A tryptophan sits on a loop of our target, bacterial inosose isomerase, and together with a phenylalanine from another loop it offers a binder an aromatic surface to rest on. We follow a 72-residue minibinder at this site through a ranked series of mutants. Every structure and binding effect here is inferred by computation, and none is measured.

Here is the target: MLGKALHTKSIWKSNLMTDIRLASEAGFGAMEVASSKIWDYLSSGSPLSDVTERLKQYNMQIISINDIANVERTDDDAMRNTLAETEKLSAVAQRLGCDCIQLVPLLALEGRSEDEVIALTAKNIARICDIGAKYGVRFQLEPVGWSPINSLRLTQKLIQAVGRDNFGTVIDFFHLFVGGDTTPDDVRHFDPNRIYHIHFCDCRLPKEGESFDETILRGMYAGEGEVPLAEWVQAVKDTGYEGWWSYELISAKHWQCDVAEVAAETSRLLDKYVLNR

And here is the starting binder: GMTYKEQLKEMRRLTSAYQEELIDSGKENESALREKLSGFSKRELQYLYNVFQFDPEAKNLVRVIEEAIKEK

Folding the sequences together gives this model.
Amino acid sequence: MLGKALHTKSIWKSNLMTDIRLASEAGFGAMEVASSKIWDYLSSGSPLSDVTERLKQYNMQIISINDIANVERTDDDAMRNTLAETEKLSAVAQRLGCDCIQLVPLLALEGRSEDEVIALTAKNIARICDIGAKYGVRFQLEPVGWSPINSLRLTQKLIQAVGRDNFGTVIDFFHLFVGGDTTPDDVRHFDPNRIYHIHFCDCRLPKEGESFDETILRGMYAGEGEVPLAEWVQAVKDTGYEGWWSYELISAKHWQCDVAEVAAETSRLLDKYVLNR
Amino acid sequence: GMTYKEQLKEMRRLTSAYQEELIDSGKENESALREKLSGFSKRELQYLYNVFQFDPEAKNLVRVIEEAIKEK
């Protein structure tokens, strides 16, 4: 059964408790939540149990927390800090009933071959996975367009090298489209058991001379960009994926709009493009 | 102008070359961070902002980048 999720970066200027109500009122069954919104909530001294009660009140669930970045650290002290962050966030995820945390590889690791990057990153992610397993947490890689691991081909090699049951990927339309090395055919042949979530969006490539600014280039509603959405959506469905579709609108423009209207429109667009209704 | 593929390569290079140094400088010595950032173009600062804007460990770096962009 396909379900709709709201990625809280779509309503970035809102807070966690408001996000829960807005997602429910817009007809979403789930949320992906930015970790900073959780930390901001907790920094106020408010108990996490109030979040779990509000989730119950609005029949809402947190399906993923984004994210732990820079997972390919070569420095032992930096990696130790990443593992400590993993433990802390996994404990919070468990308390929230959330079983997924996103990992974001951002470091280029210049001077290393593709195989060396995969091996180093896999070693680190296996340790992250072993920590998360204690809390019932799985990890989804985001293949960021400017990361050395920016395609499903590379993601598949990484999944194999990590060798853990609790490691998979998110299919992010923006990053895979701009990365330029992933086709809809690559998507349709990907193992659906390793697809944990979909980041649904539209985007365009920069015009000649235009700076690459994510908040502009993906700062549009579905149907306004250059992603052949019907083809990409069908490729995901062809895998047999039956999970959540998370609308991630990272948009400098729409962050200035009424957050309830953004939540409603992203819900409607998932109905239109993914649920065909 | 640079193609978007060339821009992605530059973002990757800047991210790798400066990730630990820029984040650590922001945490330990803001004056050193400002000096390093003064040598970047507005385009390079915008790339760094786009890369780090959501990283909770980079809050100080992002604030200083925003200030540096305003100075250009």
């Amino acid at each position: 059964m396909l379900g709709k999720a709201l990625h809280t970066k779509s309503i970035w200027k809102s807070n966690l408790m408001t996000d829960i109500r807005l997602a429910s009122e817009a007809g979403f069954g789930a949320m992906e939540v930015a970790s900073s919104k959780i930390w901001d909530y907790l920094s106020s001294g408010s108990p996490l149990s109030d979040v779990t009660e509000r989730l119950k009140q609005y029949n809402m669930q947190i399906i993923s927390i984004n994210d732990i970045a820079n997972v390919e650290r070569t420095d032992d002290d930096a990696m130790r800090n990443t593992l400590a962050e993993t433990e802390k966030l996994s404990a919070v995820a468990q308390r929230l009933g959330c079983d997924c945390i996103q990992l974001v590889p951002l470091l280029a690791l210049e001077g290393r071959s593709e195989d060396e990057v995969i091996a180093l990153t896999a070693k680190n992610i296996a340790r992250i996975c072993d920590i998360g397993a204690k809390y019932g947490v799985r990890f989804q890689l985001e293949p960021v367009g400017w990361s050395p691991i920016n395609s499903l081909r590379l993601t598949q090699k990484l999944i194999q090298a990590v060798g853990r049951d609790n490691f998979g990927t998110v299919i992010d339309f923006f990053h895979l489209f701009v990365g330029g090395d992933t086709t809809p055919d690559d998507v349709r042949h990907f193992d659906p058991n390793r697809i944990y979530h979909i980041h649904f969006c539209d985007c365009r490539l920069p015009k000649e001379g235009e700076s690459f600014d994510e908040t502009i280039l993906r700062g549009m509603y579905a149907g306004e960009g250059e992603v052949p959405l019907a083809e990409w959506v069908q490729a995901v469905k062809d895998t047999g994926y039956e999970g959540w579709w998370s609308y991630e609108l990272i948009s400098a423009k729409h962050w200035q709009c009424d957050v309830a209207e953004v939540a409603a429109e992203t819900s409607r667009l998932l109905d239109k493009y993914v649920l065909n209704r | 102008g640079m193609t978007y593929k060339e821009q992605l390569k530059e973002m990757r290079r800047l991210t790798s070359a400066y990730q630990e140094e820029l984040i650590d400088s922001g945490k330990e010595n803001e004056s050193a961070l400002r000096e390093k950032l003064s040598g970047f173009s507005k385009r390079e600062l915008q790339y760094l902002y786009n890369v780090f804007q959501f990283d909770p460990e980079a809050k100080n770096l992002v604030r200083v980048i925003e200030e540096a962009i305003k100075e250009k």

Those aromatic residues are the target's Trp146 and Phe212. The binder lays its first helix across them, while its third helix and the loop after it also meet the target. Each mutant is made from, and compared with, the best design so far, which we call the parent sequence. Swaps always refer to the binder.

We begin with Y4R/G39K/Y47L. Tyr4, on the first helix, rests against the target's Val178, Leu205, Pro206 and Phe212. Gly39, on the second, has no lasting contact, and Tyr47, on the third, grazes Phe212. The combination is computed to be neutral, so we keep the parent sequence. Arg4 hydrogen-bonds to the Val178 backbone but lets go of Leu205 and Phe212, and the binder's Lys5 gains a salt bridge to the target's Asp181. Gains and losses may simply cancel.

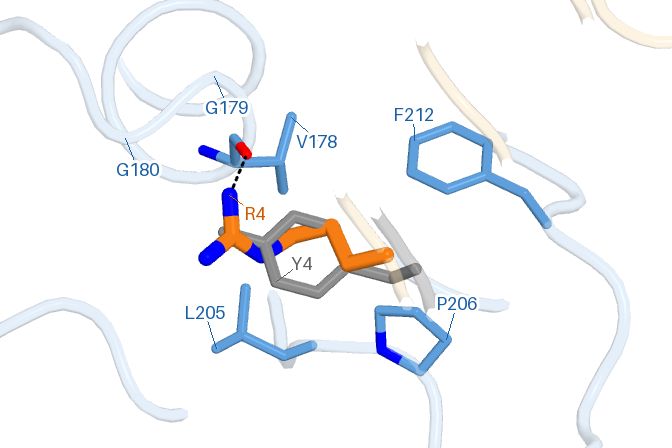
Y4R is shown near Val178, Pro206 and Phe212, with the old side chain gray, the new one orange and target residues blue. Each close-up shows one of several predicted models, with close polar atoms joined by dashes; some don't hold up in repeat predictions, and the text doesn't count them.

Next comes P56Y, in the loop after the third helix, where the proline only brushes the target's Ser35. This swap is computed to be favorable and enters the parent sequence. Tyr56 lies against Ser36 and Trp39 on a target helix. Its large ring probably covers surface that proline cannot reach.

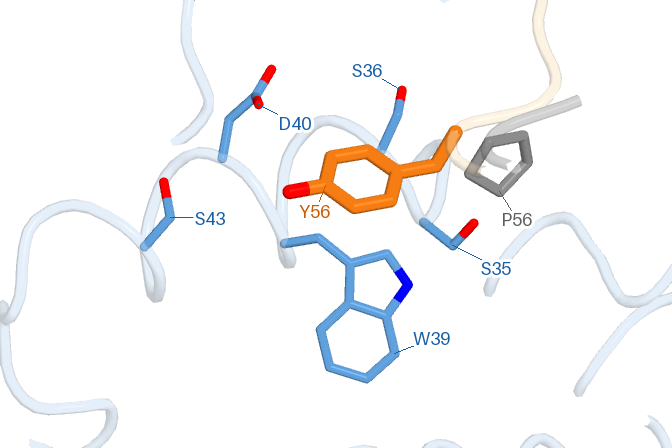
P56Y appears beside the target's Ser35, Ser36 and Trp39.

E28K reverses a charge on the first helix, at a glutamate with no regular partner on the target. The computed result is about the same, and we leave the swap behind. Lysine finds no partner either, which is the likely explanation.

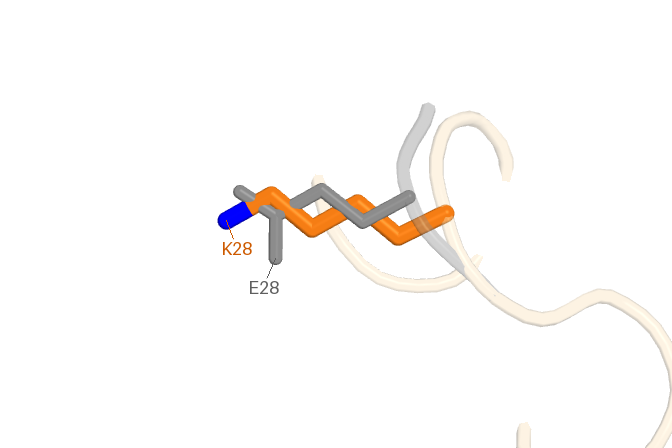
E28K is shown with no target residue near enough to draw.

Now take E44Q/N50T, both on the third helix. Glu44 stays clear of the target, while Asn50 hydrogen-bonds to the backbone of the target's Glu214. The pair is computed to be favorable, and both swaps go forward. Gln44 is still out of contact, but Thr50 trades the hydrogen bond for packing against Trp146, and the binder's Arg43 now bonds to the backbone of the target's Gly209. Threonine's methyl group may suit the indole ring, though we cannot separate the two swaps.

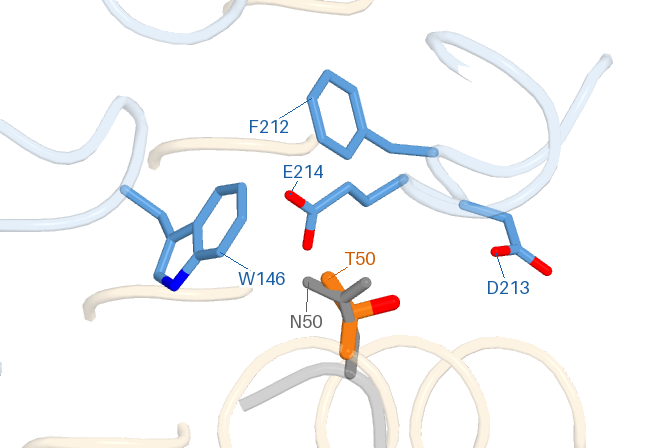
N50T is drawn with the target's Trp146, Phe212 and Glu214.

Back on the first helix, M11V replaces a methionine that touches both Trp146 and Phe212 of the target. It is computed to be unfavorable, so methionine stays. Val11 reaches only Trp146. A short, branched side chain seems unable to span the rings, and valine is also generally less comfortable in a helix.

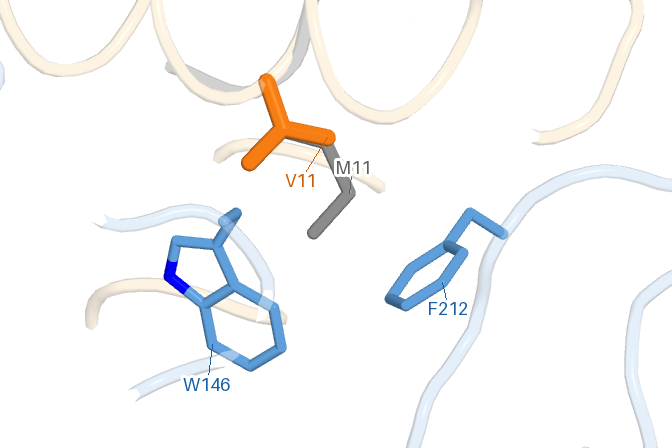
M11V is shown next to the target's Trp146 and Phe212.

What about adding a hydroxyl? F54Y alters a loop phenylalanine nestled among the target's Lys9, Trp12, Ile250 and Trp255. This mutant is computed to be strongly unfavorable, and we drop it. Tyr54 touches the same residues, so the contacts alone do not explain the loss. Perhaps this largely nonpolar pocket has no room for the hydroxyl, or takes it out of water without offering a partner.

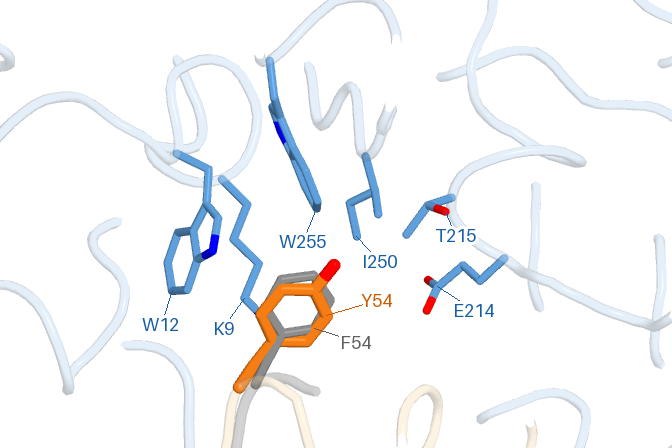
F54Y sits among the target's Lys9, Trp12, Ile250 and Trp255.

With Y4L/Y47I, two tyrosines become aliphatic. In the current parent sequence, Tyr4 bonds to the target's Val178 backbone and lies against Val178, Leu205, Pro206 and Phe212, while Tyr47 skims Ser211 and Phe212. The result is computed to be unfavorable, and neither swap is kept. Leu4 loses the hydrogen bond and Leu205, Ile47 has no steady contact, and the binder's Arg43 loses its bond to Gly209. Reduced reach and lost hydrogen bonds are plausible causes, but either swap could be responsible.

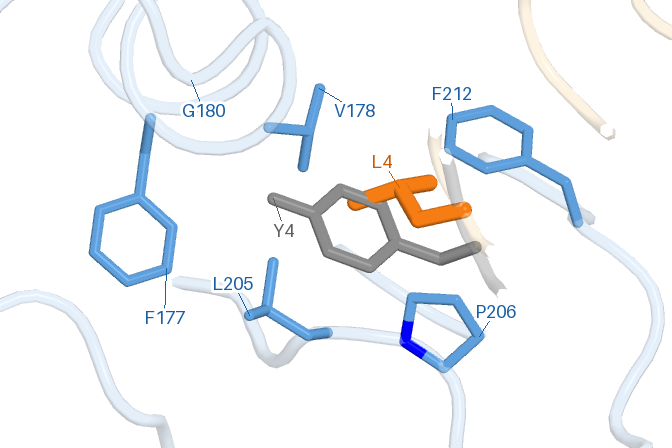
Y4L is pictured with the target's Val178, Leu205, Pro206 and Phe212.

V51I adds a carbon to a third-helix valine that lightly touches the target's Leu106 and Trp146. The effect is computed to be neutral, leaving the parent sequence as it is. Ile51 still only grazes Trp146, so the extra bulk apparently buys little packing.

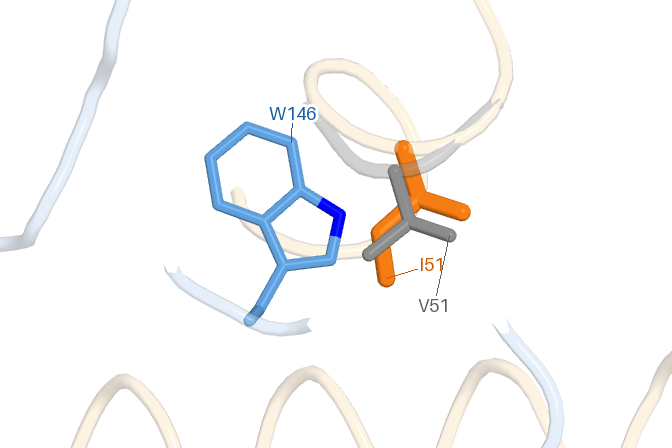
V51I is shown beside the target's Trp146.

Consider L8K/D55R. Leu8, on the first helix, presses against the target's Gly145, Trp146 and Phe212, and the loop residue Asp55 has no stable contact in this parent sequence. Together the swaps are computed to make little difference, and we keep neither. Lys8 holds on to Trp146 and bonds to the target's Gly179 backbone, giving up Gly145 and Phe212. Arg55 just brushes the target's Ala69, Asn70 and Leu106. Lysine's hydrocarbon stem may partly stand in for leucine while its tip makes up the difference.

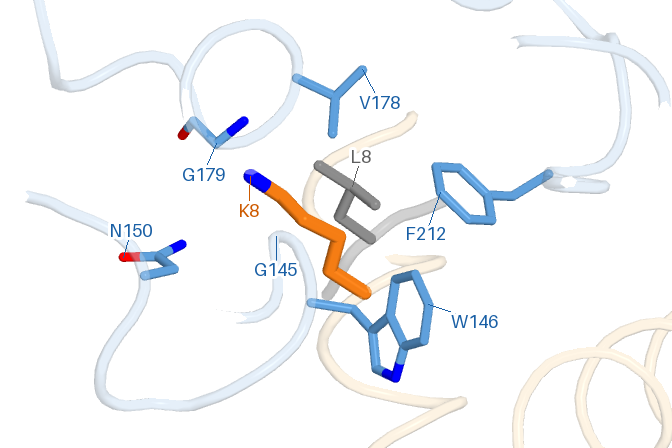
L8K appears with the target's Gly145, Trp146, Gly179 and Phe212.

Y4R/I23L/S25L makes three changes along the first helix. Tyr4 has its bond to Val178 and its packing against Val178, Leu205, Pro206 and Phe212, whereas Ile23 and Ser25 have no persistent target contact. This mutant is computed to be favorable and becomes the parent sequence. Arg4 retains all of tyrosine's contacts, the binder's Lys5 pairs with the target's Asp181, and neither leucine steadily touches the target. The salt bridge may help, or the leucines may stabilize the helix. Remember that Y4R also belongs to a neutral mutant, with the same salt bridge, so we cannot credit arginine alone.

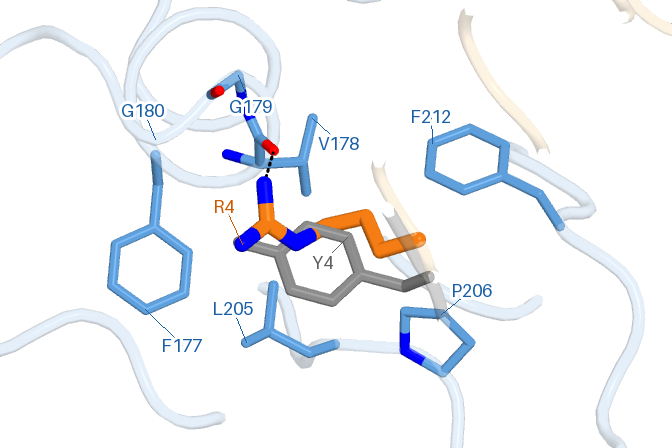
Y4R is drawn against the target's Val178, Leu205, Pro206 and Phe212.

F54L puts leucine in place of the ring held by the target's Lys9, Trp12, Ile250 and Trp255. Computed to be unfavorable, it is set aside. Leu54 has the same neighbors, so the reason is not evident from contacts. A smaller side chain without a flat face presumably fits them less well.

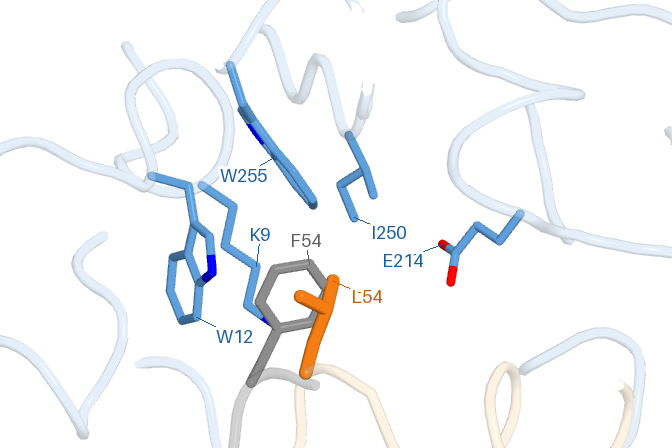
F54L is surrounded by the target's Lys9, Trp12, Ile250 and Trp255.

In K5Y/F54I, one swap replaces the lysine paired with the target's Asp181, and the other replaces that same pocket phenylalanine. The pair is computed to be strongly unfavorable, and the parent sequence stands. Tyr5 cannot form the salt bridge and merely skims the target's Gly179 and Gly180, while Ile54 falls short of Ile250. Both losses may matter, in proportions we cannot tell.

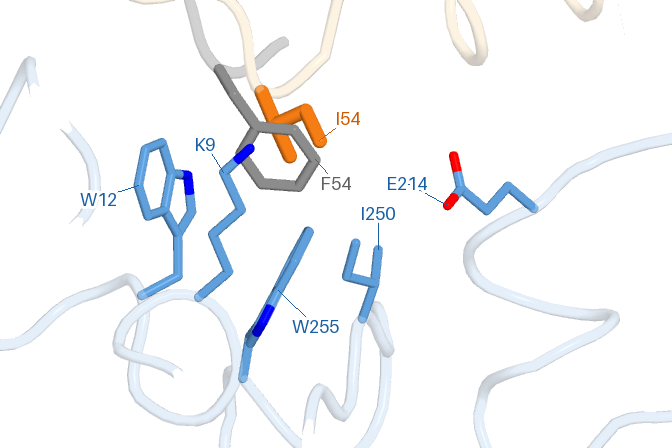
F54I is shown with the target's Lys9, Trp12, Ile250 and Trp255.

Q19G removes a first-helix side chain that hydrogen-bonds to the target's Asn70. It is computed to be favorable, and we carry it forward. Gly19 has only a faint contact with the target's Leu107, but things shift nearby. The binder's Thr15 now leans on Leu107 and bonds to the Ala108 backbone, and its Arg12 leaves the target's Ser147 and Pro148 to bond with the Gly145 backbone. Glycine usually costs helix stability, so one reading is that removing the side chain lets the helix settle better against these loops.

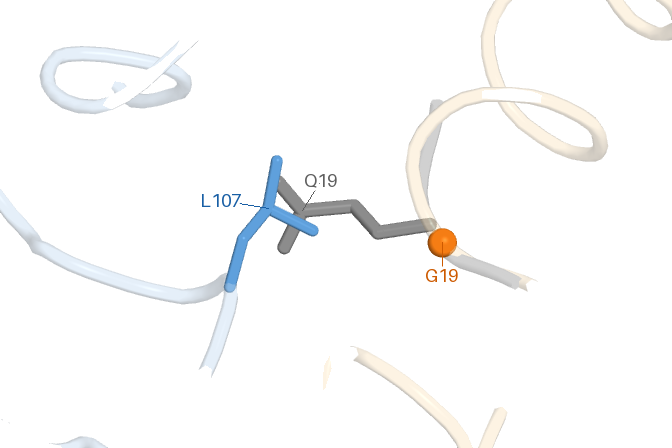
Q19G is shown near the target's Leu107, with the old binder laid onto the new pose.

Now try Q7V/F54M. Gln7, on the first helix, bonds to the backbones of the target's Glu210 and Phe212 and rests on Ser211 and Phe212, while Phe54 occupies its usual pocket. This mutant is computed to be unfavorable and is not adopted. Val7 keeps only the packing against Phe212, and Met54 loses the target's Trp12 and Ile250. The missing hydrogen bonds, a poorer fit in the pocket, or both could account for it.

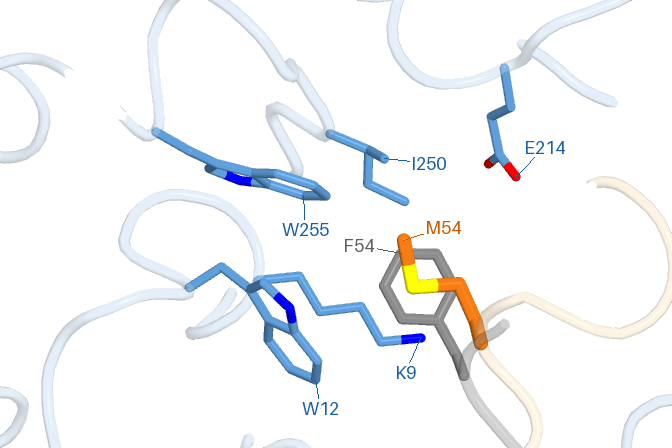
F54M appears among the target's Lys9, Trp12, Ile250 and Trp255.

So the best design carries Y4R/Q19G/I23L/S25L/E44Q/N50T/P56Y. It is computed to be far more favorable than the start, and its interface is predicted with confidence.

Here is its sequence: GMTRKEQLKEMRRLTSAYGEELLDLGKENESALREKLSGFSKRQLQYLYTVFQFDYEAKNLVRVIEEAIKEK

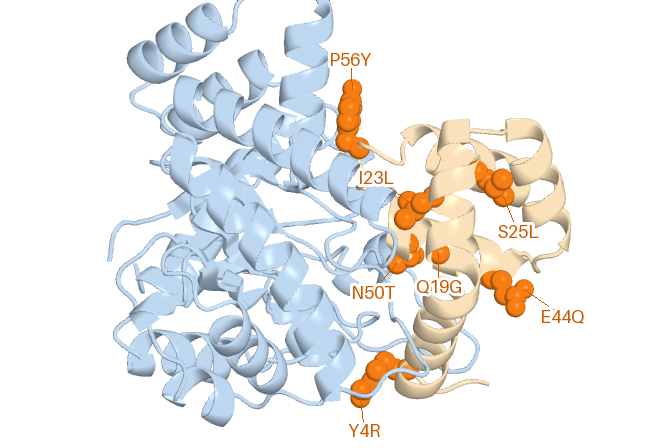
The whole final complex shows the target in pale blue and the binder in pale orange, with side chains that differ from the start as orange spheres.

What, then, does this target want? The predictions favor nonpolar cover over its Trp146 and Phe212, supplied by the binder's Leu8 and a long Met11, with Thr50 and Val51 alongside Trp146. At binder position 54 they favor phenylalanine for the pocket of Lys9, Trp12, Ile250 and Trp255, and at 56 a tyrosine that reaches the target's Trp39.

Around that core, the favored designs have side chains that hydrogen-bond to the target's loop backbones, namely arginine or tyrosine at 4 and glutamine at 7, plus a lysine at 5 facing Asp181, although the evidence for these comes from combined swaps. At 19, next to the target's Leu107, glycine is preferred to glutamine.

The predictions argue against shortening Met11 to valine, and against replacing Phe54, where tyrosine and leucine each fare worse alone, and isoleucine and methionine fare worse in combination. Even a swap that keeps every neighbor there can weaken predicted binding.